The target is the ATP synthase epsilon chain from Ruoffia.

Target sequence: MAKKHELLQVNIYAPEGLIYTHYSRGIVVKTTDGEMTILPNHIPVITSLTVGSIKVSRREESMADNYIAINGGILEMHDNVVEITATYAIRSRDIDEGKALIEKQQAEAELETALSNNDTVAHRRARIALNRAINKINVKAKNI

Starting nanobody, numbered sequentially along the chain: EVQLVESGGGLVQAGGSLRLSCVASGITISDDSMAWYRQPPGNERDWVATILDDNIFYADSVKGRFTVSRDNAKNTLYLQMNSLEPEDTATYYCWDNDEGIWGQGTLVTVSS

Structure prediction before any mutation:
């Protein structure tokens, strides 16, 4: 078991409240500048997150990783505490894969309609919705 | 069998107090991230409070009125609810983040 000073505390918030809190050996997030790994004793940082997953390595190497799907947000790190505030966050275990597949199908249909109508605004909205649905599906597949 | 069982719910007058218990079996909860949620009648489930070791987090609506504690020897999570208001009426659920499981819930009704 890793010693206390060798762990992050990860707190993830969404508008409905605290989504996730636990200790971690390190996290991997997707920022606007690419993928970023934060380990214990990392220097203070504030960064923007994109649509993606937060991979949380649990306190023991033998434990399966936790994954949280987000639609973007802000990450702050200092003193081994990682605070993430997202407009949408869901644990992989809580993702309803059937619902996410319906969301994907709906976004695909909207994208097709937007292309047929040369509607660039609708096309962008549909692309964003599609990306968010695919992200949830991918995150669900990682956690059994 | 991994199981969470809530108890302590009931009918209480506004301004009153109740203590809820969540007894865990089949797992040890001492190192787990544990939470209380509540579902008001006809509404979605709302986060109430979370505990991880000595770190305790509360929703703004209950802060100062509710207190979470854990008795590791009894493998039990508690929610002490004081100064209850009719808006606190809900089914209260215990949740174990590590196992991804919910209890069955216990109904709290606060009358005016």
């Amino acid at each position: 078991m890793a010693k206390k000073h060798e762990l992050l505390q990860v707190n993830i918030y969404a508008p409905e409240g605290l989504i996730y809190t636990h200790y971690s050996r390190g996290i991997v997030v997707k920022t606007t500048d690419g993928e970023m790994t934060i380990l214990p004793n990392h220097i203070p940082v504030i960064t923007s997150l994109t649509v993606g997953s937060i991979k949380v390595s649990r306190r023991e190497e033998s434990m399966a990783d936790n994954y949280i799907a987000i639609n973007g947000g802000i990450l702050e790190m200092h003193d081994n505490v990682v605070e993430i505030t997202a407009t949408y966050a869901i644990r992989s275990r809580d993702i309803d894969e059937g619902k996410a597949l319906i969301e994907k199908q709906q976004a695909e249909a909207e994208l097709e309609t937007a292309l047929s109508n040369n509607d660039t605004v609708a096309h962008r909205r549909a692309r964003i919705a599609l990306n968010r649905a695919i992200n949830k599906i991918n995150v669900k597949a990682k956690n059994i | 069998e991994v199981q969470l069982v809530e108890s302590g719910g009931g009918l209480v007058q506004a301004g009153g107090s109740l203590r809820l218990s969540c007894v865990a079996s089949g797992i040890t909860i001492s190192d787990d991230s544990m939470a209380w949620y509540r579902q008001p009648p006809g509404n979605e489930r709302d986060w109430v409070a979370t505990i991880l070791d000595d770190n305790i987090f509360y929703a703004d609506s209950v802060k100062g009125r509710f207190t979470v504690s854990r008795d590791n020897a009894k493998n039990t999570l508690y929610l002490q609810m004081n100064s209850l208001e009719p808006e606190d009426t809900a089914t209260y659920y215990c949740w174990d983040n590590d196992e991804g499981i919910w209890g069955q819930g216990t109904l709290v009704t606060v009358s005016s």

All structures and outcomes here were computed, and none rests on a binding measurement.

The first variant was p.Phe57His/p.Asn97Asp. The nanobody's Phe57, in CDR2, had rested against target Asn11 and Leu18, and its Asn97, in CDR3, against target Tyr20. The variant ranked higher than the starting design and became the parent sequence. His57 kept only the Leu18 contact. Asp97 formed salt bridges with target Arg91 and Arg93, a hydrogen bond to His22 and a backbone hydrogen bond to Arg93. Nearby, the nanobody's Asp98 exchanged its contacts with target His22 for a salt bridge to Arg59. Placing a negative charge among arginines probably helped, although neither mutation was tried alone.

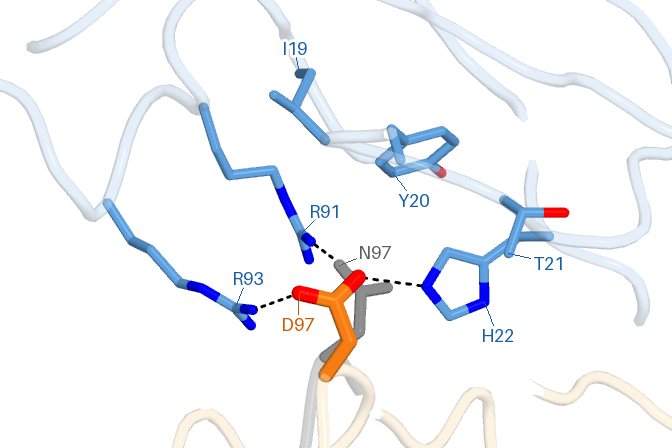
The p.Asn97Asp site near target His22, Arg91 and Arg93, with the old side chain gray, the new one orange and target residues blue. In every panel, a dashed line is a polar contact in that particular model; the text follows the consensus of the predictions, so the two can differ.

Next came p.Ser33Gly/p.Leu52Met. Ser33, in CDR1, had hydrogen-bonded to the backbone of target Thr21 and lain against Thr21 and His22, while Leu52, in CDR2, covered the target strand from Thr21 to Tyr23. This variant scored far below the parent sequence, and no reliable binding pose emerged. Glycine has no hydroxyl and methionine is more flexible than leucine, so either could have loosened the hold on that strand.

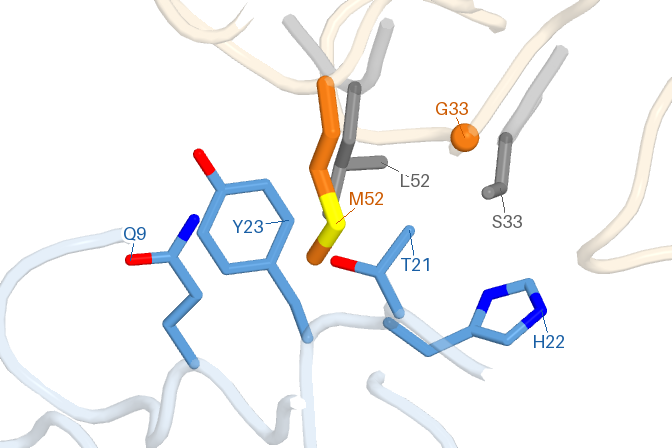
The p.Ser33Gly/p.Leu52Met sites with target Gln9, Thr21, His22 and Tyr23.

In p.Asp53Glu/p.Asp98Glu, two acidic side chains were lengthened. Asp53, in CDR2, had paired with target Lys4 and both touched and hydrogen-bonded to Tyr23; Asp98 had bridged target Arg58 and Arg59. The change was predicted to be strongly deleterious. Glu53 kept Lys4 and reached Arg59 but lost the hydrogen bond to Tyr23, while Glu98 retained only Arg58. Since charge was conserved, side-chain length seems to matter at one or both positions.

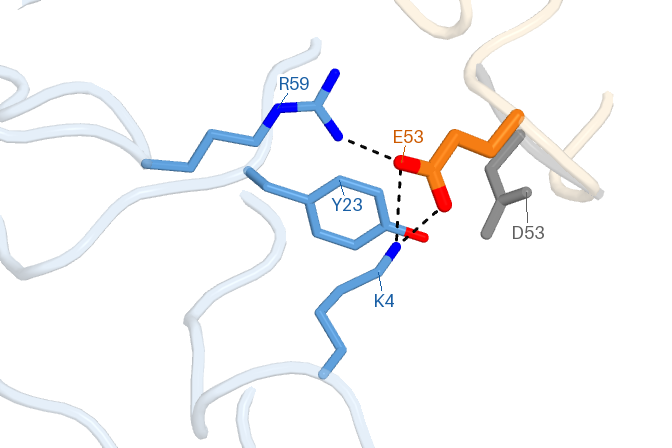
The p.Asp53Glu site with target Lys4, Tyr23 and Arg59.

The variant p.Ser33Thr/p.Asp97Ser altered the serine bonded to target Thr21 and the aspartate held by target His22, Arg91 and Arg93. It ranked much lower than the parent sequence and could not be placed confidently. Serine cannot form salt bridges, and threonine's extra methyl group may have crowded the target strand.

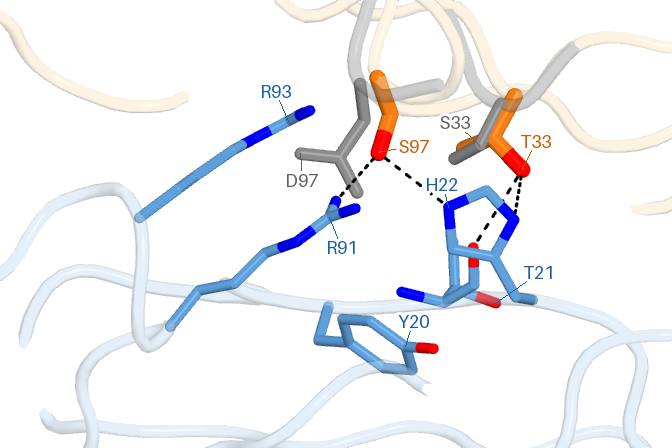
The p.Ser33Thr/p.Asp97Ser sites with target Thr21, His22, Arg91 and Arg93.

With p.Asp97Met/p.Gly100Ile, the same aspartate changed alongside Gly100, a CDR3 residue that only grazed target Arg93. The result scored well below the parent sequence, with no dependable pose. Methionine offers the arginines no countercharge, and isoleucine may have restricted a loop that needs glycine's flexibility.

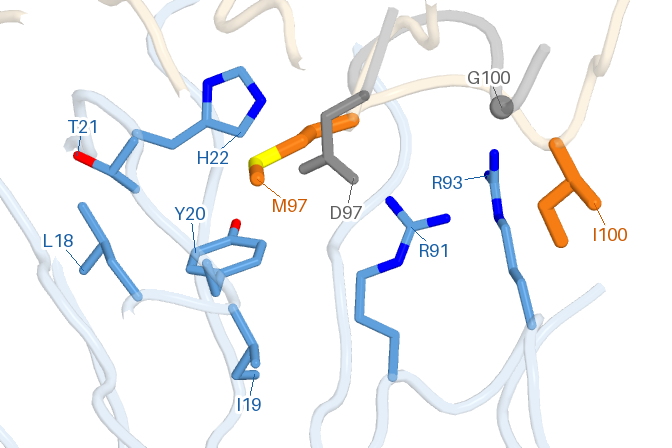
The p.Asp97Met/p.Gly100Ile sites with target His22, Arg91 and Arg93.

Another pairing, p.Asp53Pro/p.Asp97Ser, replaced the partner of target Lys4 and Tyr23 together with the partner of target Arg91 and Arg93. It was predicted to be highly deleterious, and the docking was uncertain. Both CDR2 and CDR3 gave up a negative charge, which would plausibly weaken the predicted attraction to these basic residues.

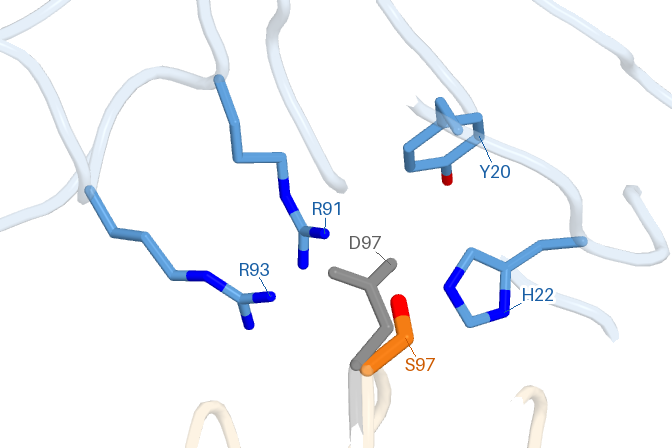
The p.Asp97Ser site, overlaid on the earlier design's pose, with target His22, Arg91 and Arg93.

In p.Asp98Ser/p.Gly100Arg, the residues replaced were the aspartate bridging target Arg58 and Arg59 and the glycine at the edge of target Arg93. The variant ranked far lower and had no settled pose. Removing an acid and adding a base probably made CDR3 a poorer match for an arginine-rich surface.

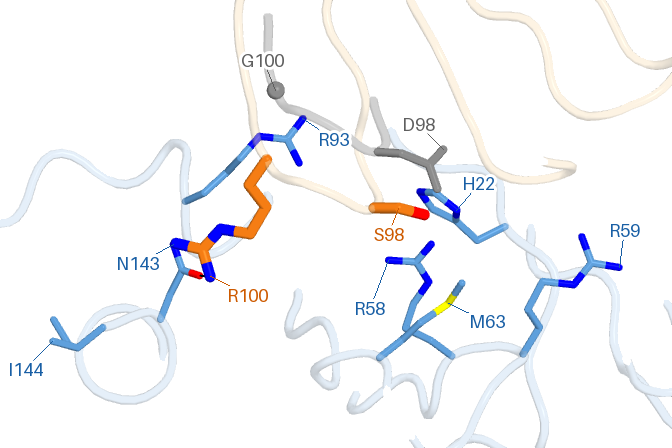
The p.Asp98Ser/p.Gly100Arg sites with target Arg58, Arg59 and Arg93.

The mutations p.Ser33Gln/p.Asn55Gly involved two hydrogen-bonding residues: Ser33 had engaged the target's Thr21 backbone, and Asn55, in CDR2, the target's Tyr23. Together they scored far below the parent sequence, leaving the binding mode unresolved. Glutamine may be too long for the space serine occupied, and glycine has no side chain to offer a bond.

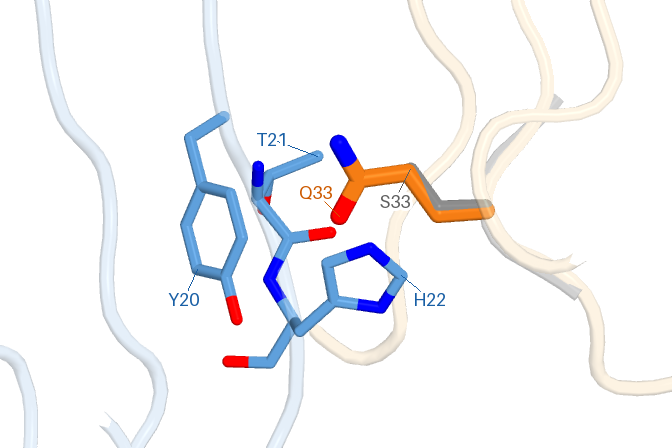
The p.Ser33Gln site, overlaid on the earlier design's pose, with target Tyr20, Thr21 and His22.

The variant p.Asp32Ser/p.Gly100Trp changed two peripheral residues, Asp32 in CDR1 brushing target Arg59 and Gly100 brushing target Arg93. It ranked much lower, with no trustworthy pose. Such faint contacts do not explain so large a drop, though tryptophan's bulk or the lost charge could have contributed.

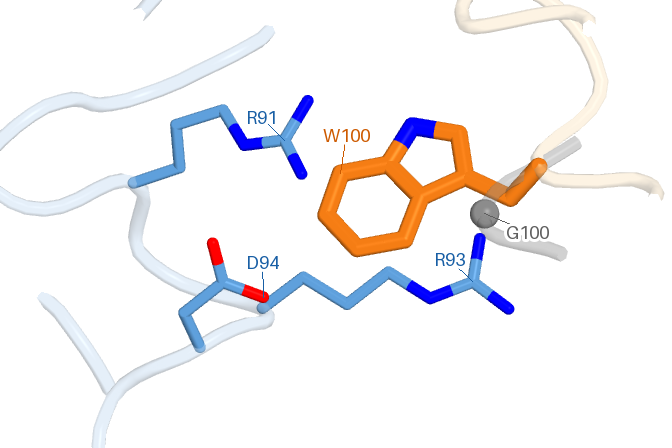
The p.Gly100Trp site with target Arg91, Arg93 and Asp94.

In p.Asn55Ala/p.Asp98Gly, the old side chains had supplied a hydrogen bond to target Tyr23 and salt bridges to target Arg58 and Arg59. The prediction was strongly deleterious, and no convincing complex formed. Neither replacement has a polar side chain, so the loss of those interactions is a likely cause.

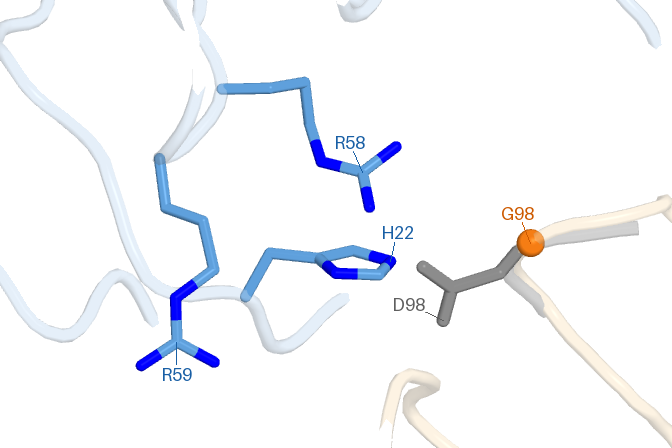
The p.Asp98Gly site with target His22, Arg58 and Arg59.

The variant p.Asn55Ser/p.Ile56Leu changed neighbors in CDR2. Asn55 had bonded to target Tyr23, whereas Ile56 had no persistent contact with the target. It scored above the parent sequence and took its place. Ser55 hydrogen-bonded to target Gln9, as Asn55 had in the starting design, and Leu56 still made no lasting contact. The nanobody's Leu52 now also touched target Gln9, and the backbone of its Asp31 bonded to target Arg59. The shorter polar side chain may have let the loop settle more closely, though Leu56 could have contributed indirectly.

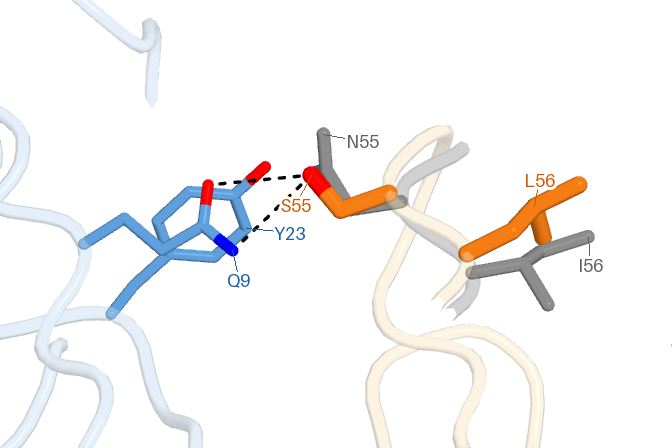
The p.Asn55Ser/p.Ile56Leu sites with target Gln9 and Tyr23.

Built on this new parent sequence, p.Thr50Arg/p.Trp95Pro replaced Thr50 in CDR2, which lay against target Leu18, and Trp95 in CDR3, which lay against target Arg93. It ranked far lower, and its pose was unreliable. Arginine is long and charged for a site beside a leucine, while proline removes a broad aromatic surface and may distort the base of CDR3.

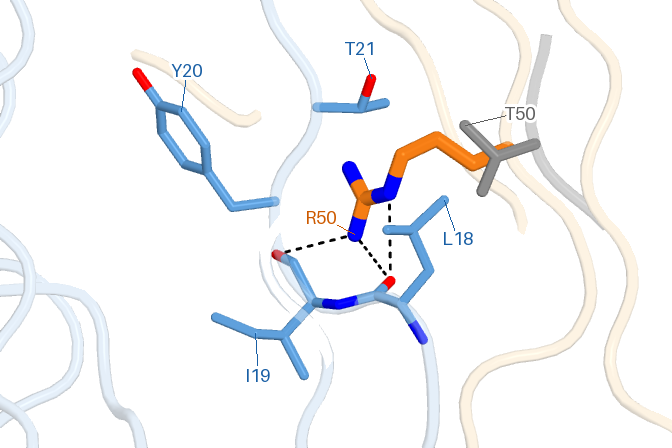
The p.Thr50Arg site with target Leu18, Ile19, Tyr20 and Thr21.

With p.Thr50Ala/p.Ser55Tyr, the threonine touching target Leu18 changed along with the serine bonded to target Gln9. This combination scored far below the parent sequence. Ala50 made only glancing contact with target Leu18 and Thr21, and Tyr55 leaned on Gln9 without a hydrogen bond. Looser packing, the missing bond or both probably accounted for the decline.

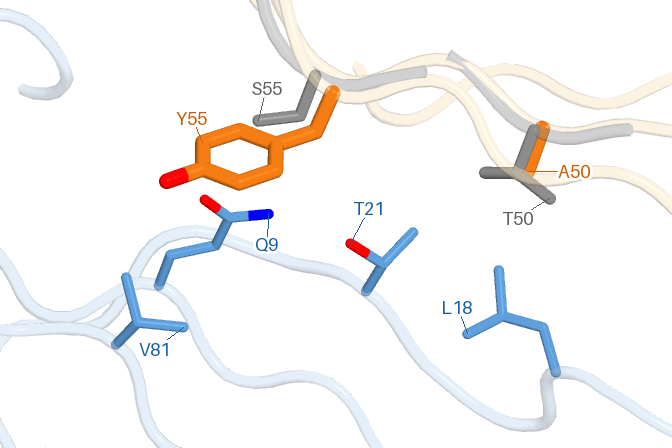
The p.Thr50Ala/p.Ser55Tyr sites with target Gln9, Leu18, Thr21 and Val81.

The variant p.Thr50Asp/p.Gly100Asp put acids in place of the threonine against target Leu18 and the glycine skirting target Arg93. It was predicted to be severely deleterious and yielded no clear pose. A carboxylate beside leucine is likely costly to bury, and position 100 may accommodate side chains poorly whatever their charge.

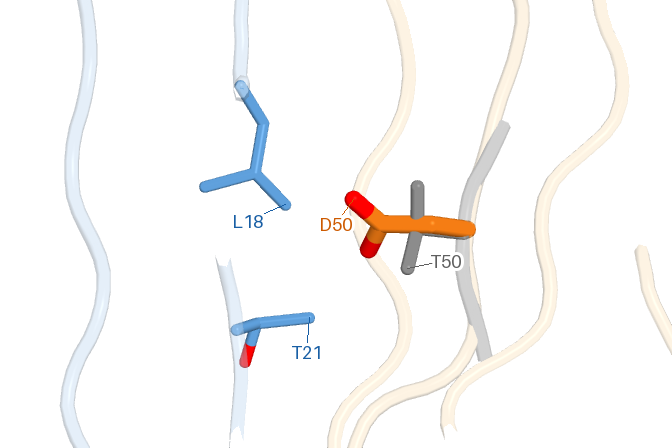
The p.Thr50Asp site, overlaid on the earlier design's pose, with target Leu18 and Thr21.

In p.Ser33Gly/p.Asp97Asn, Ser33 had bonded to the target's Thr21 backbone, and Asp97 had engaged target His22, Arg91 and Arg93. The variant ranked much lower and could not be docked with confidence. Asparagine keeps aspartate's shape without its charge. The starting design had formed an interface with Asn97, however, which suggests that losing Ser33 contributed.

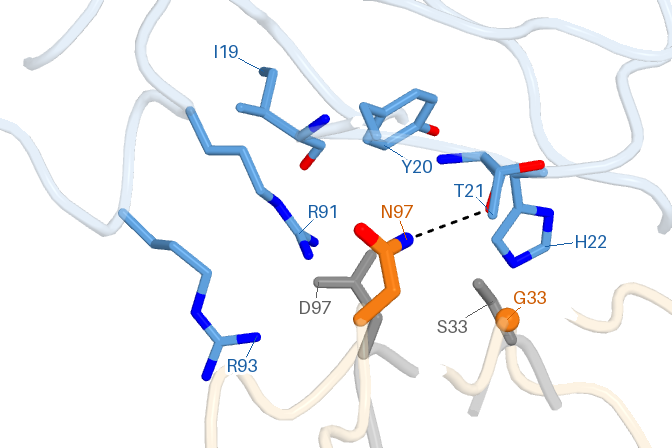
The p.Ser33Gly/p.Asp97Asn sites with target Thr21, His22, Arg91 and Arg93.

The variant p.Asp97Leu/p.Asp98Gly replaced the adjacent CDR3 aspartates, the first paired with target Arg91 and Arg93 and the second with target Arg58 and Arg59. It scored far below the parent sequence, with no credible pose. Those arginines probably found little to pair with in the altered loop.

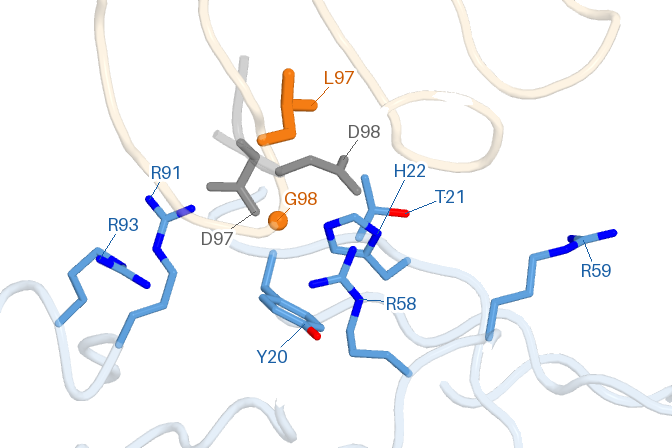
The p.Asp97Leu/p.Asp98Gly sites with target His22, Arg58, Arg59, Arg91 and Arg93.

The best design overall carried p.Asn55Ser/p.Ile56Leu/p.Phe57His/p.Asn97Asp. It ranked far higher than the starting nanobody, and its interface was predicted with confidence.

Final sequence: EVQLVESGGGLVQAGGSLRLSCVASGITISDDSMAWYRQPPGNERDWVATILDDSLHYADSVKGRFTVSRDNAKNTLYLQMNSLEPEDTATYYCWDDDEGIWGQGTLVTVSS

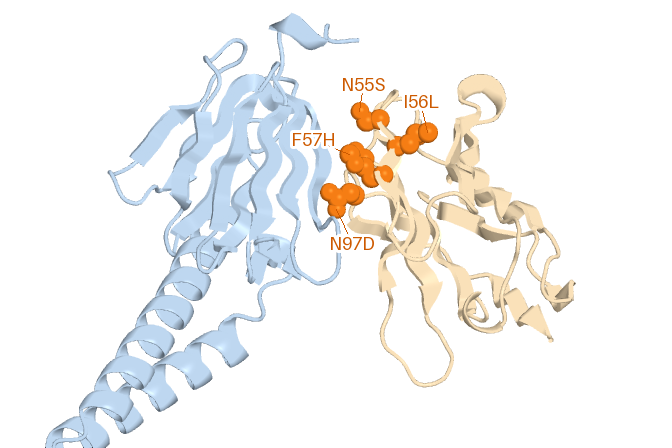
The whole final complex, with the target pale blue, the nanobody pale orange and side chains that differ from the start as orange spheres.

The predictions favor a binder that places short acidic side chains against this target's basic residues: Asp97 at target Arg91, Arg93 and His22, Asp98 at target Arg58 and Arg59, and Asp53 at target Lys4 and Tyr23. They favor small hydroxyl-bearing residues for the strands, with Ser33 bonding to the target's Thr21 backbone and Ser55 to target Gln9. Uncharged side chains supply the packing. The nanobody's Leu52 covers target Thr21 to Tyr23 and its Trp95 meets target Arg93, while Thr50, His57 and framework Trp47 gather around target Leu18. In the final model, His57 also hydrogen-bonds to target Tyr13.

The predictions argue against neutralizing or lengthening the interface aspartates, replacing Ser33, charging or shrinking position 50, putting a bulky residue at 55, and adding a side chain at Gly100. Because every mutation was made in a pair, these preferences are inferred from patterns across variants, and no single position's effect was isolated.